Q: The target is the Streptococcus [ribosomal protein bS18]-alanine N-acetyltransferase: MKMTTLRESDMDYSQEIFSLLTDVYNQSPWTLQQIERDMKLAHTEYLYLIENQKLLGFLAVQDLAGELEITQIAVRKDYQGQGLANQLMNTLSSRSEPVFLEVRESNKAARGLYEKFGFKKVGLRKKYYQNPVEDAVLMAREGQLG

The starting design is a 64-residue minibinder: MTPYEREALRQARELRRQYSEAIEESSSSRNREILLSMYRRRLERILAFPAMGDPAPQLGANSV

Predicted complex (target, then binder):
């Protein structure tokens, strides 16, 4: 298996992200305009898995006041099941900040991944998700300085 | 008020309702602090970037 590059990039990958999210979800949960605006936020970081100039996956993290939030993580369908999501999540293992996320209650695979990386449920956001309506589980990985 | 700003206000009200409920249901003061921090971050994003709204993270990667 060829080694993929995990990096921040000076190239604009907004269209590739939109295409990847469309591949994964059959319809991107964020519009291209939403992705473009998120990438322009000064406190937002995008990390990419790239192979032969093709975007295979990405992680979007928002850094506010010493706390991090995972806003998106996705891997192309054809490349799932190969540990790429673990590689993306592992980039946060060197960070000491608290990290937060929200996930569909029914998404057992994603919740299992987050628990592997030290996230725990802290609350529930009722009926947050649509199509279908579903609760969001609020999860946090606490800061690692103690 | 633009349509984006009107929608952002609607989402901010719903956000406050949802997090107030989550905080009230929590028996842990530590979890309540975490929830309040999450609420403030979400609210800041909604208000600072109205076209984004409060989009739900979708994590479609399977690591199995």
């Amino acid at each position: 298996m060829k080694m993929t590059t995990l990096r921040e990039s000076d190239m604009d990958y907004s269209q590739e992200i939109f295409s990847l999210l469309t591949d994964v979800y059959n319809q991107s949960p964020w519009t291209l305009q939403q992705i473009e605006r998120d990438m322009k936020l000064a406190h937002t970081e995008y990390l990419y898995l790239i192979e032969n100039q093709k975007l295979l996956g990405f992680l979007a993290v928002q850094d506010l006041a010493g706390e991090l939030e995972i806003t998106q993580i996705a891997v192309r369908k054809d490349y799932q099941g190969q540990g790429l999501a673990n590689q993306l999540m592992n980039t946060l293992s060197s960070r000491s900040e608290p990290v937060f996320l929200e996930v569909r209650e029914s998404n057992k695979a994603a919740r299992g991944l987050y628990e592997k990386f030290g996230f725990k449920k802290v609350g529930l956001r009722k009926k947050y998700y649509q199509n279908p309506v579903e609760d969001a589980v609020l999860m946090a990985r606490e800061g690692q300085l103690g | 008020m633009t349509p984006y700003e009107r929608e952002a206000l609607r989402q901010a009200r719903e956000l406050r309702r949802q997090y107030s409920e989550a905080i009230e249901e929590s028996s842990s003061s530590r979890n309540r602090e975490i929830l309040l921090s999450m609420y403030r971050r979400r609210l800041e994003r909604i208000l600072a970037f109205p076209a984004m709204g409060d989009p739900a993270p979708q994590l479609g990667a399977n690591s199995v």

Where do they meet?

A: The binder's two helices lie against a surface that includes the target's hydrophobic Phe100, Val122 and Leu138, acidic Glu69 and Glu102, and basic Arg125 and Lys126. Its tail runs past target Trp30, Tyr128 and Tyr25. Every structure and effect here comes from prediction, with no binding measured.

Q: Should Arg45Glu, in the second helix, be avoided?

A: Not necessarily; it is predicted to be neutral. A salt bridge to target Glu69 gives way to neighbouring like charges, apparently at little cost, so that bridge seems dispensable. The starting design stays.

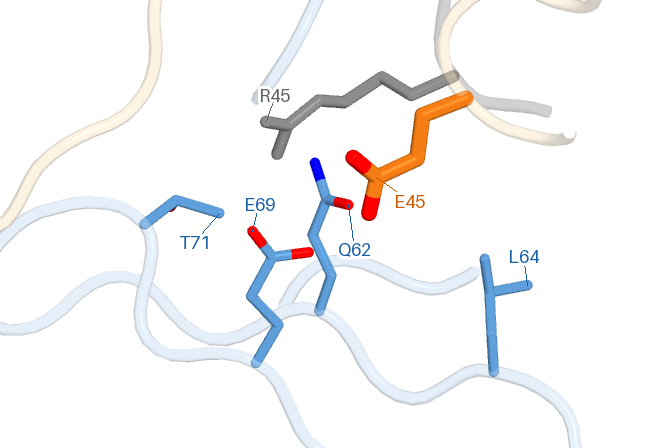
Arg45Glu by target Gln62 and Glu69, with the old side chain gray, the new one orange and target residues blue. Dashes in these pictures mark polar contacts in a single prediction; a bond that most other predictions lack is treated as absent in the text.

Q: Does Arg45His push affinity up or down?

A: Up, in the prediction. Histidine gives up the same bridge but packs and hydrogen-bonds with target His43 and Gln62, which may suit its polar ring. This becomes the current lead.

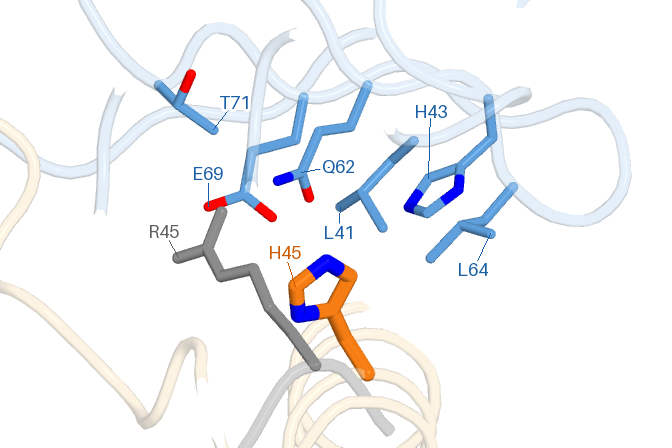
Arg45His with target His43, Gln62 and Glu69.

Q: Is Leu59Val, in the tail, predicted to strengthen or weaken binding?

A: Neither, so it is set aside. Valine retains leucine's packing against target Ile73, Leu101 and Tyr114, suggesting that either hydrophobic side chain serves.

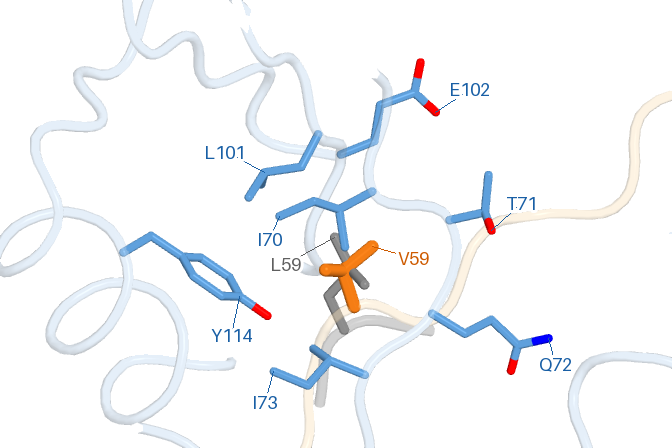
Leu59Val with target Ile73, Leu101 and Tyr114.

Q: Assess whether Asn62Ala with Ser63Pro, near the tail's tip, gains or loses affinity.

A: Predicted affinity holds, and the current lead stays. Both positions lose steady contact, including hydrogen bonds to target Gln80, Ile73 and Val75. The tip seems to contribute little in this pose.

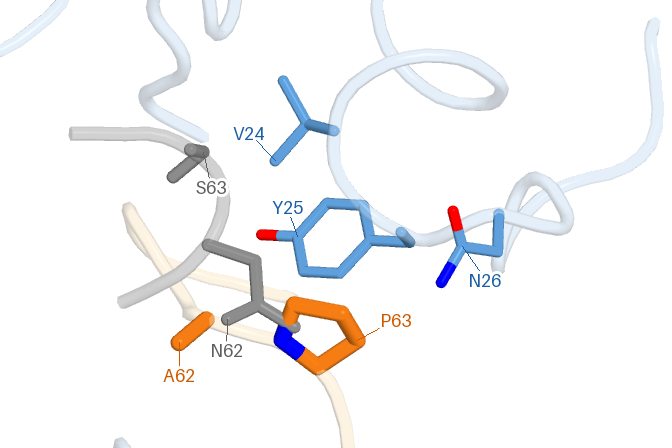
Asn62Ala and Ser63Pro near target Val24, Tyr25 and Asn26, with the old binder laid onto the new pose.

Q: Should Gln18His with Arg41Met, one in each helix, be avoided?

A: No, the pair boosts predicted binding and joins the current lead. His18 keeps glutamine's hydrogen bonds to target Arg125 and Lys126 and adds packing against Tyr128. Met41 forfeits the salt bridge to target Glu69 but still lies against Leu68 and Phe100, plausible partners for a nonpolar chain. The pose also shifts, and neither mutation can be credited alone.

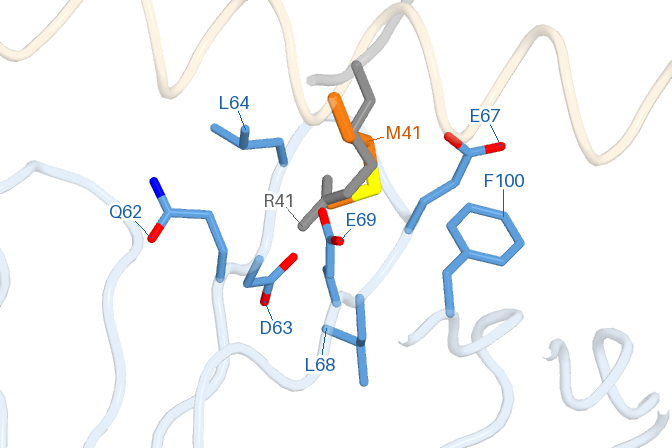
Arg41Met with target Leu68, Glu69 and Phe100.

Q: Which way do Leu15Phe, in the first helix, and Ser63Ala move affinity?

A: Sharply down, by prediction. Phe15 presses against target Arg125, which leucine only grazed, while Ala63 loses serine's hydrogen bonds to target Tyr25, Ile73 and Gln80. Replacing Ser63 was tolerated before the pose shifted, so the blame is uncertain. Both are dropped.

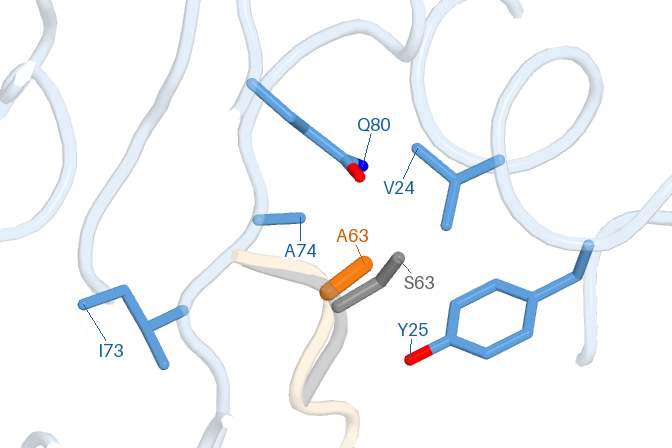
Ser63Ala with target Tyr25, Ile73 and Gln80.

Q: Is Arg42Asn, in the second helix, predicted to strengthen or weaken binding?

A: To strengthen it. Arginine sat close to the target's equally positive Arg125; neutral asparagine hydrogen-bonds to that residue and Glu102. Relief of repulsion is the likely reason, and this is now the current lead.

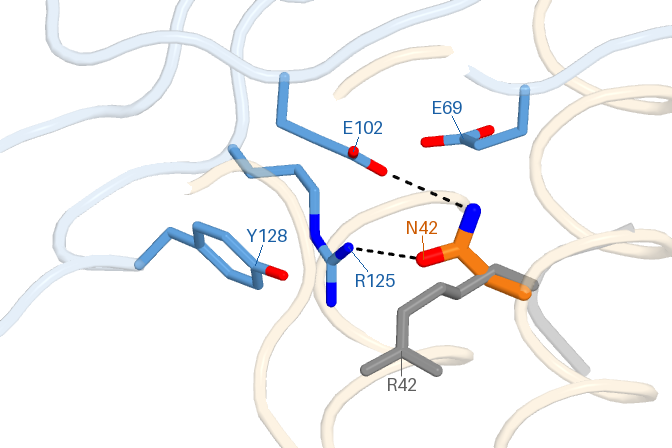
Arg42Asn with target Glu102 and Arg125.

Q: Assess Glu25Gln, in the first helix, with Val64Asn, at the tail's end.

A: The pair is predicted to lose affinity and is dropped. Gln25 lacks the charge for glutamate's salt bridge to target Lys126. Polar Asn64 largely leaves the hydrophobic patch where valine met target Ile73, Ala110 and Leu113. Either could matter.

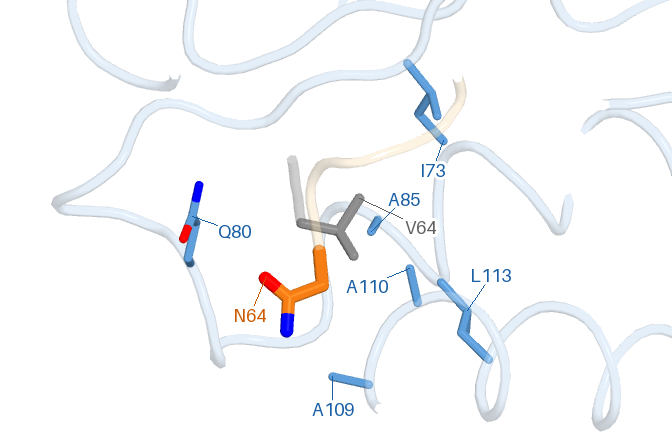
Val64Asn with target Ile73, Ala110 and Leu113.

Q: Should Glu25Leu be avoided?

A: Yes, predicted binding drops. Leucine finds no steady contact to replace the bridge to target Lys126. This mutation comes alone, which strengthens the case for keeping the negative charge.

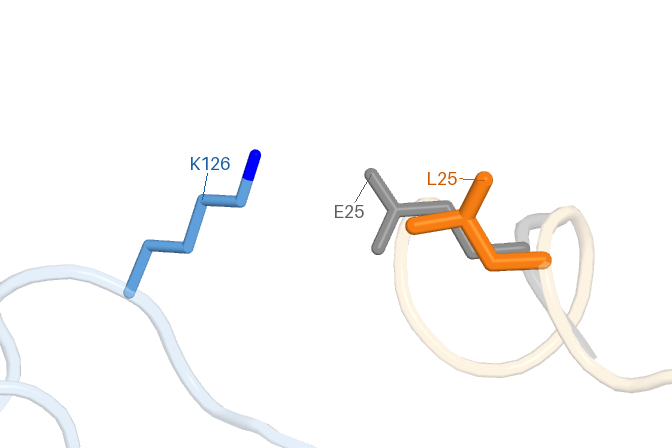
Glu25Leu with target Lys126.

Q: Does Gln58Ala, in the tail, send affinity up or down?

A: Down, as modelled. Alanine still touches target Tyr128 but cannot make glutamine's side-chain hydrogen bond to its backbone. Tail contacts with target Tyr129 and Tyr25 also vanish, so Gln58 may steady this stretch. It stays.

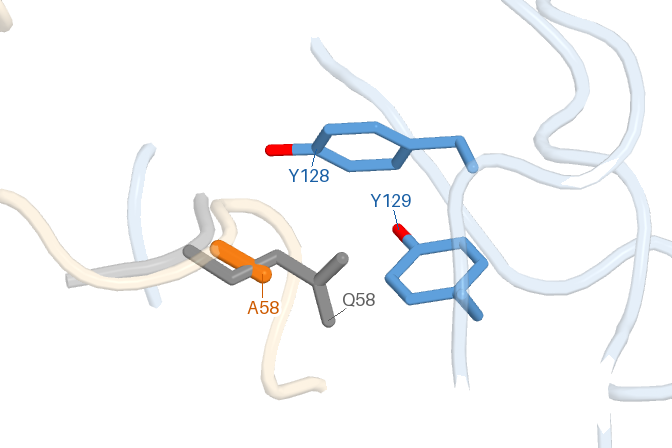
Gln58Ala with target Tyr128 and Tyr129.

Q: Is Arg30His, in the second helix, predicted to strengthen or weaken binding?

A: Neither. Hydrogen bonding and packing with target Glu142 replace the salt bridge, apparently an even trade. The current lead keeps arginine.

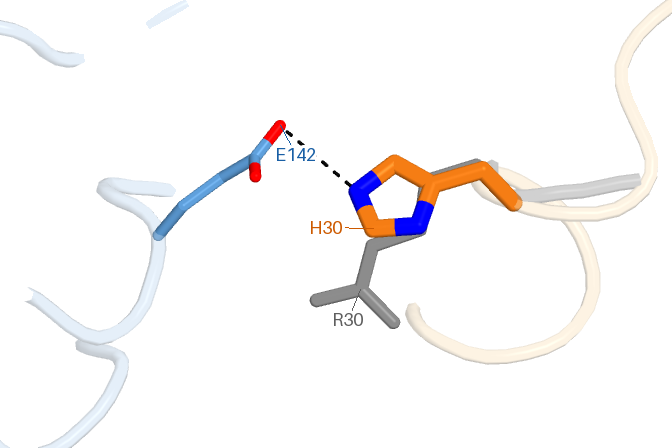
Arg30His with target Glu142.

Q: Assess whether Asn62Asp gains or loses affinity.

A: Predicted affinity holds, and it is not adopted. Aspartate loses asparagine's contacts with target Tyr25 and Tyr114 but packs against Arg104 and hydrogen-bonds to its backbone and to Asn107, which may compensate.

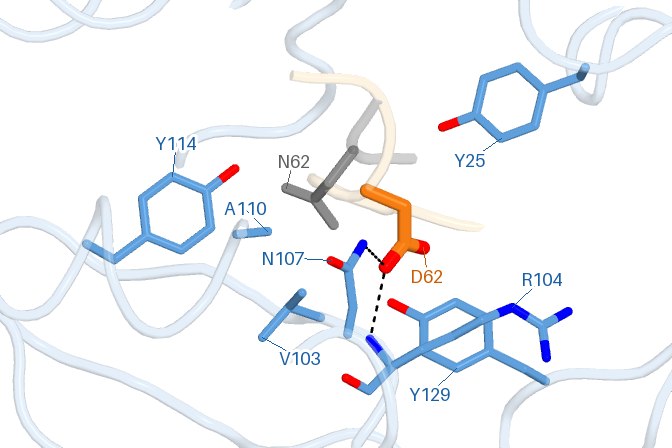
Asn62Asp with target Arg104, Asn107 and Tyr114.

Q: Should Pro55Val, early in the tail, be avoided?

A: No, it raises predicted binding and enters the current lead. Both residues make a backbone hydrogen bond to target Gln34, so local contacts don't explain the gain. Elsewhere, binder Glu21 regains a salt bridge to target Lys126, and binder Asn42 switches to target Glu69. Removing proline's ring may let the binder settle differently.

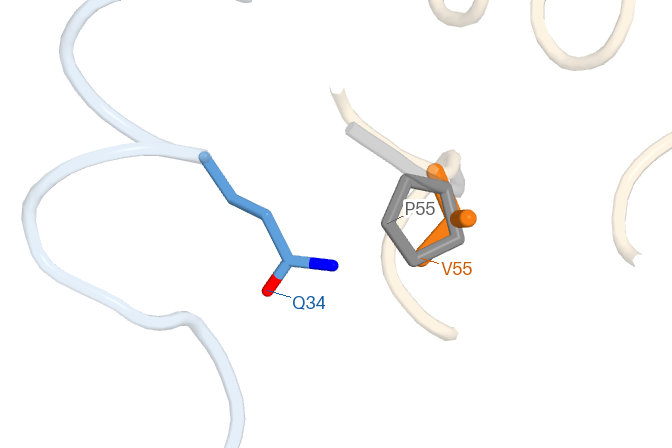
Pro55Val with target Gln34.

Q: Does Ala22Thr, in the first helix, move affinity up or down?

A: Neither direction, the prediction suggests. Alanine just brushes target Leu124; threonine hydrogen-bonds to its backbone without evident benefit. Alanine stays.

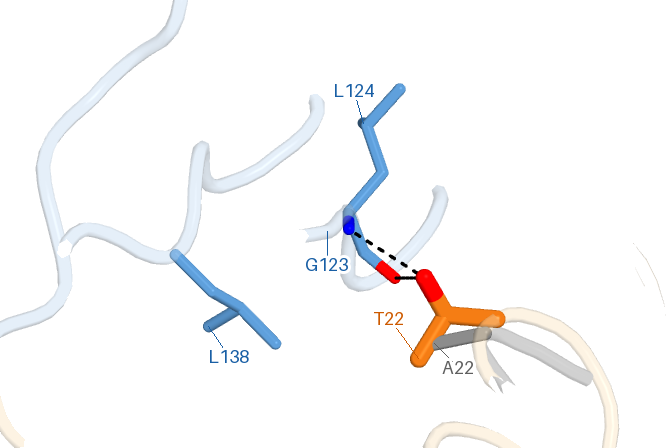
Ala22Thr with target Leu124.

Q: Is Ala22Trp with the tail mutation Asp54Tyr predicted to strengthen or weaken binding?

A: To weaken it greatly, so neither is kept. Trp22 packs against target Leu124, Arg125 and Leu138 while binder His18 loses its hold on Arg125, suggesting crowding. Tyr54 loses aspartate's hydrogen bonds to target Gln33 and Gln34, which could also contribute.

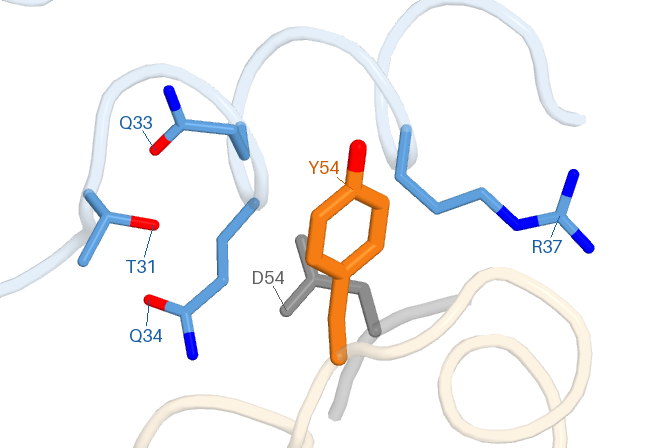
Asp54Tyr with target Gln33, Gln34 and Arg37.

Q: Assess Met52Phe, at the end of the second helix.

A: Affinity is expected to hold, leaving the current lead unchanged. Phenylalanine packs against target Arg37 and Leu41 as methionine does, so either greasy side chain seems adequate.

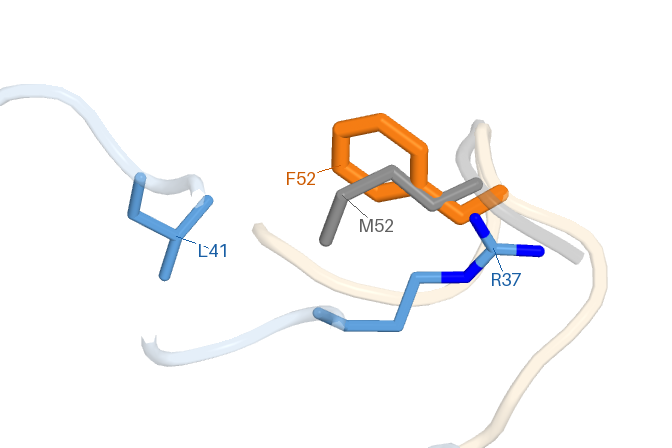
Met52Phe with target Arg37 and Leu41.

Q: Should Pro57Tyr with Ala61Phe, both in the tail, be avoided?

A: Yes, predicted binding falls steeply. Tyr57 stays against target Trp30 but trades Gln34 for Thr71 and Asp38. Phe61 abandons alanine's place by target Leu101, Glu102 and Tyr114 for Pro29, Trp30 and Gln72. The added bulk probably reroutes the tail, though the two effects can't be separated.

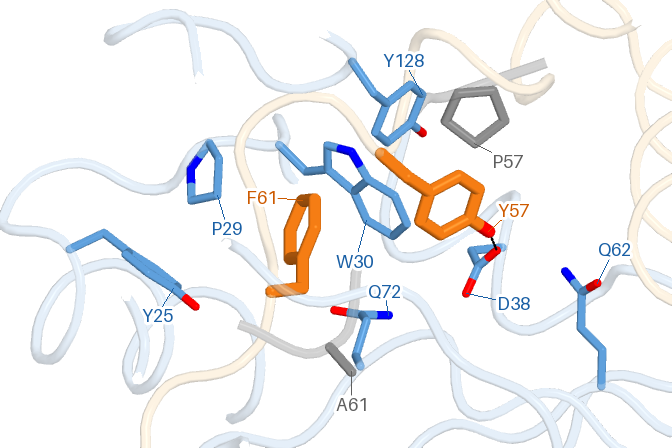
Pro57Tyr and Ala61Phe with target Pro29, Trp30 and Gln72, with the old binder laid onto the new pose.

Q: Does Ala22Glu push affinity up or down?

A: Down, by prediction, so it is dropped. Glutamate packs against target Gly123 and Leu124, but binder His18 loses its hydrogen bond to target Arg125, as it did with tryptophan here. Side chains larger than threonine may disturb their neighbours.

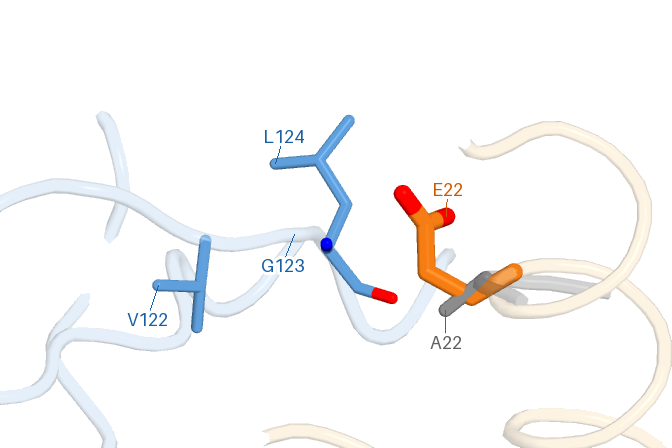
Ala22Glu with target Gly123 and Leu124.

Q: Is Gly60Tyr with Val64Ala, both in the tail, predicted to strengthen or weaken binding?

A: Neither, and the pair is not kept. Tyr60 preserves glycine's backbone bond to target Thr71, adds packing against Tyr25, Pro29 and Tyr129, and hydrogen-bonds to Arg104. Ala64 retains only target Ala110 from valine's patch. A gain may be offsetting a loss.

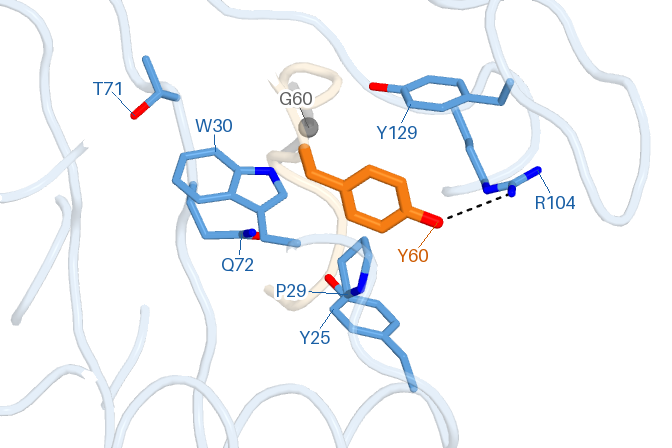
Gly60Tyr with target Tyr25, Pro29, Arg104 and Tyr129.

Q: Which design is best overall?

A: The one carrying Gln18His, Arg41Met, Arg42Asn, Arg45His and Pro55Val, predicted to bind far better than the start, with a confidently modelled interface: MTPYEREALRQARELRRHYSEAIEESSSSRNREILLSMYRMNLEHILAFPAMGDVAPQLGANSV

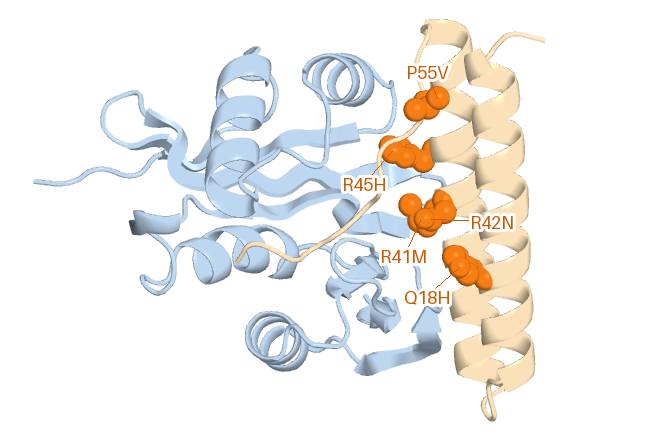
The final complex, with the target pale blue, the binder pale orange and the changed side chains as orange spheres.

Q: What does this target want from a binder?

A: Along the first helix, the predictions favor His18 against target Arg125 and Tyr128, a small residue at 22, and an acid at 25 for target Lys126. In the second, binder Ile34, Met38 and Met41 cover the hydrophobic surface around target Phe100, although Ile34 and Met38 were never varied and Met41 arrived together with His18. Asparagine at 42 and histidine at 45 are favored over arginine, while 30 and 52 allow some latitude.

In the tail, the predictions favor Val55 and a hydrogen-bonding Gln58, with backbone bonds to target Thr71, Glu102 and Val75 holding the chain in place. They disfavor positive charge at 42 beside target Arg125, losing the charge at 25, and trimming Gln58. Aromatic residues at 15, 22, 54, 57 and 61 also call for caution, though each was seen only in a paired change.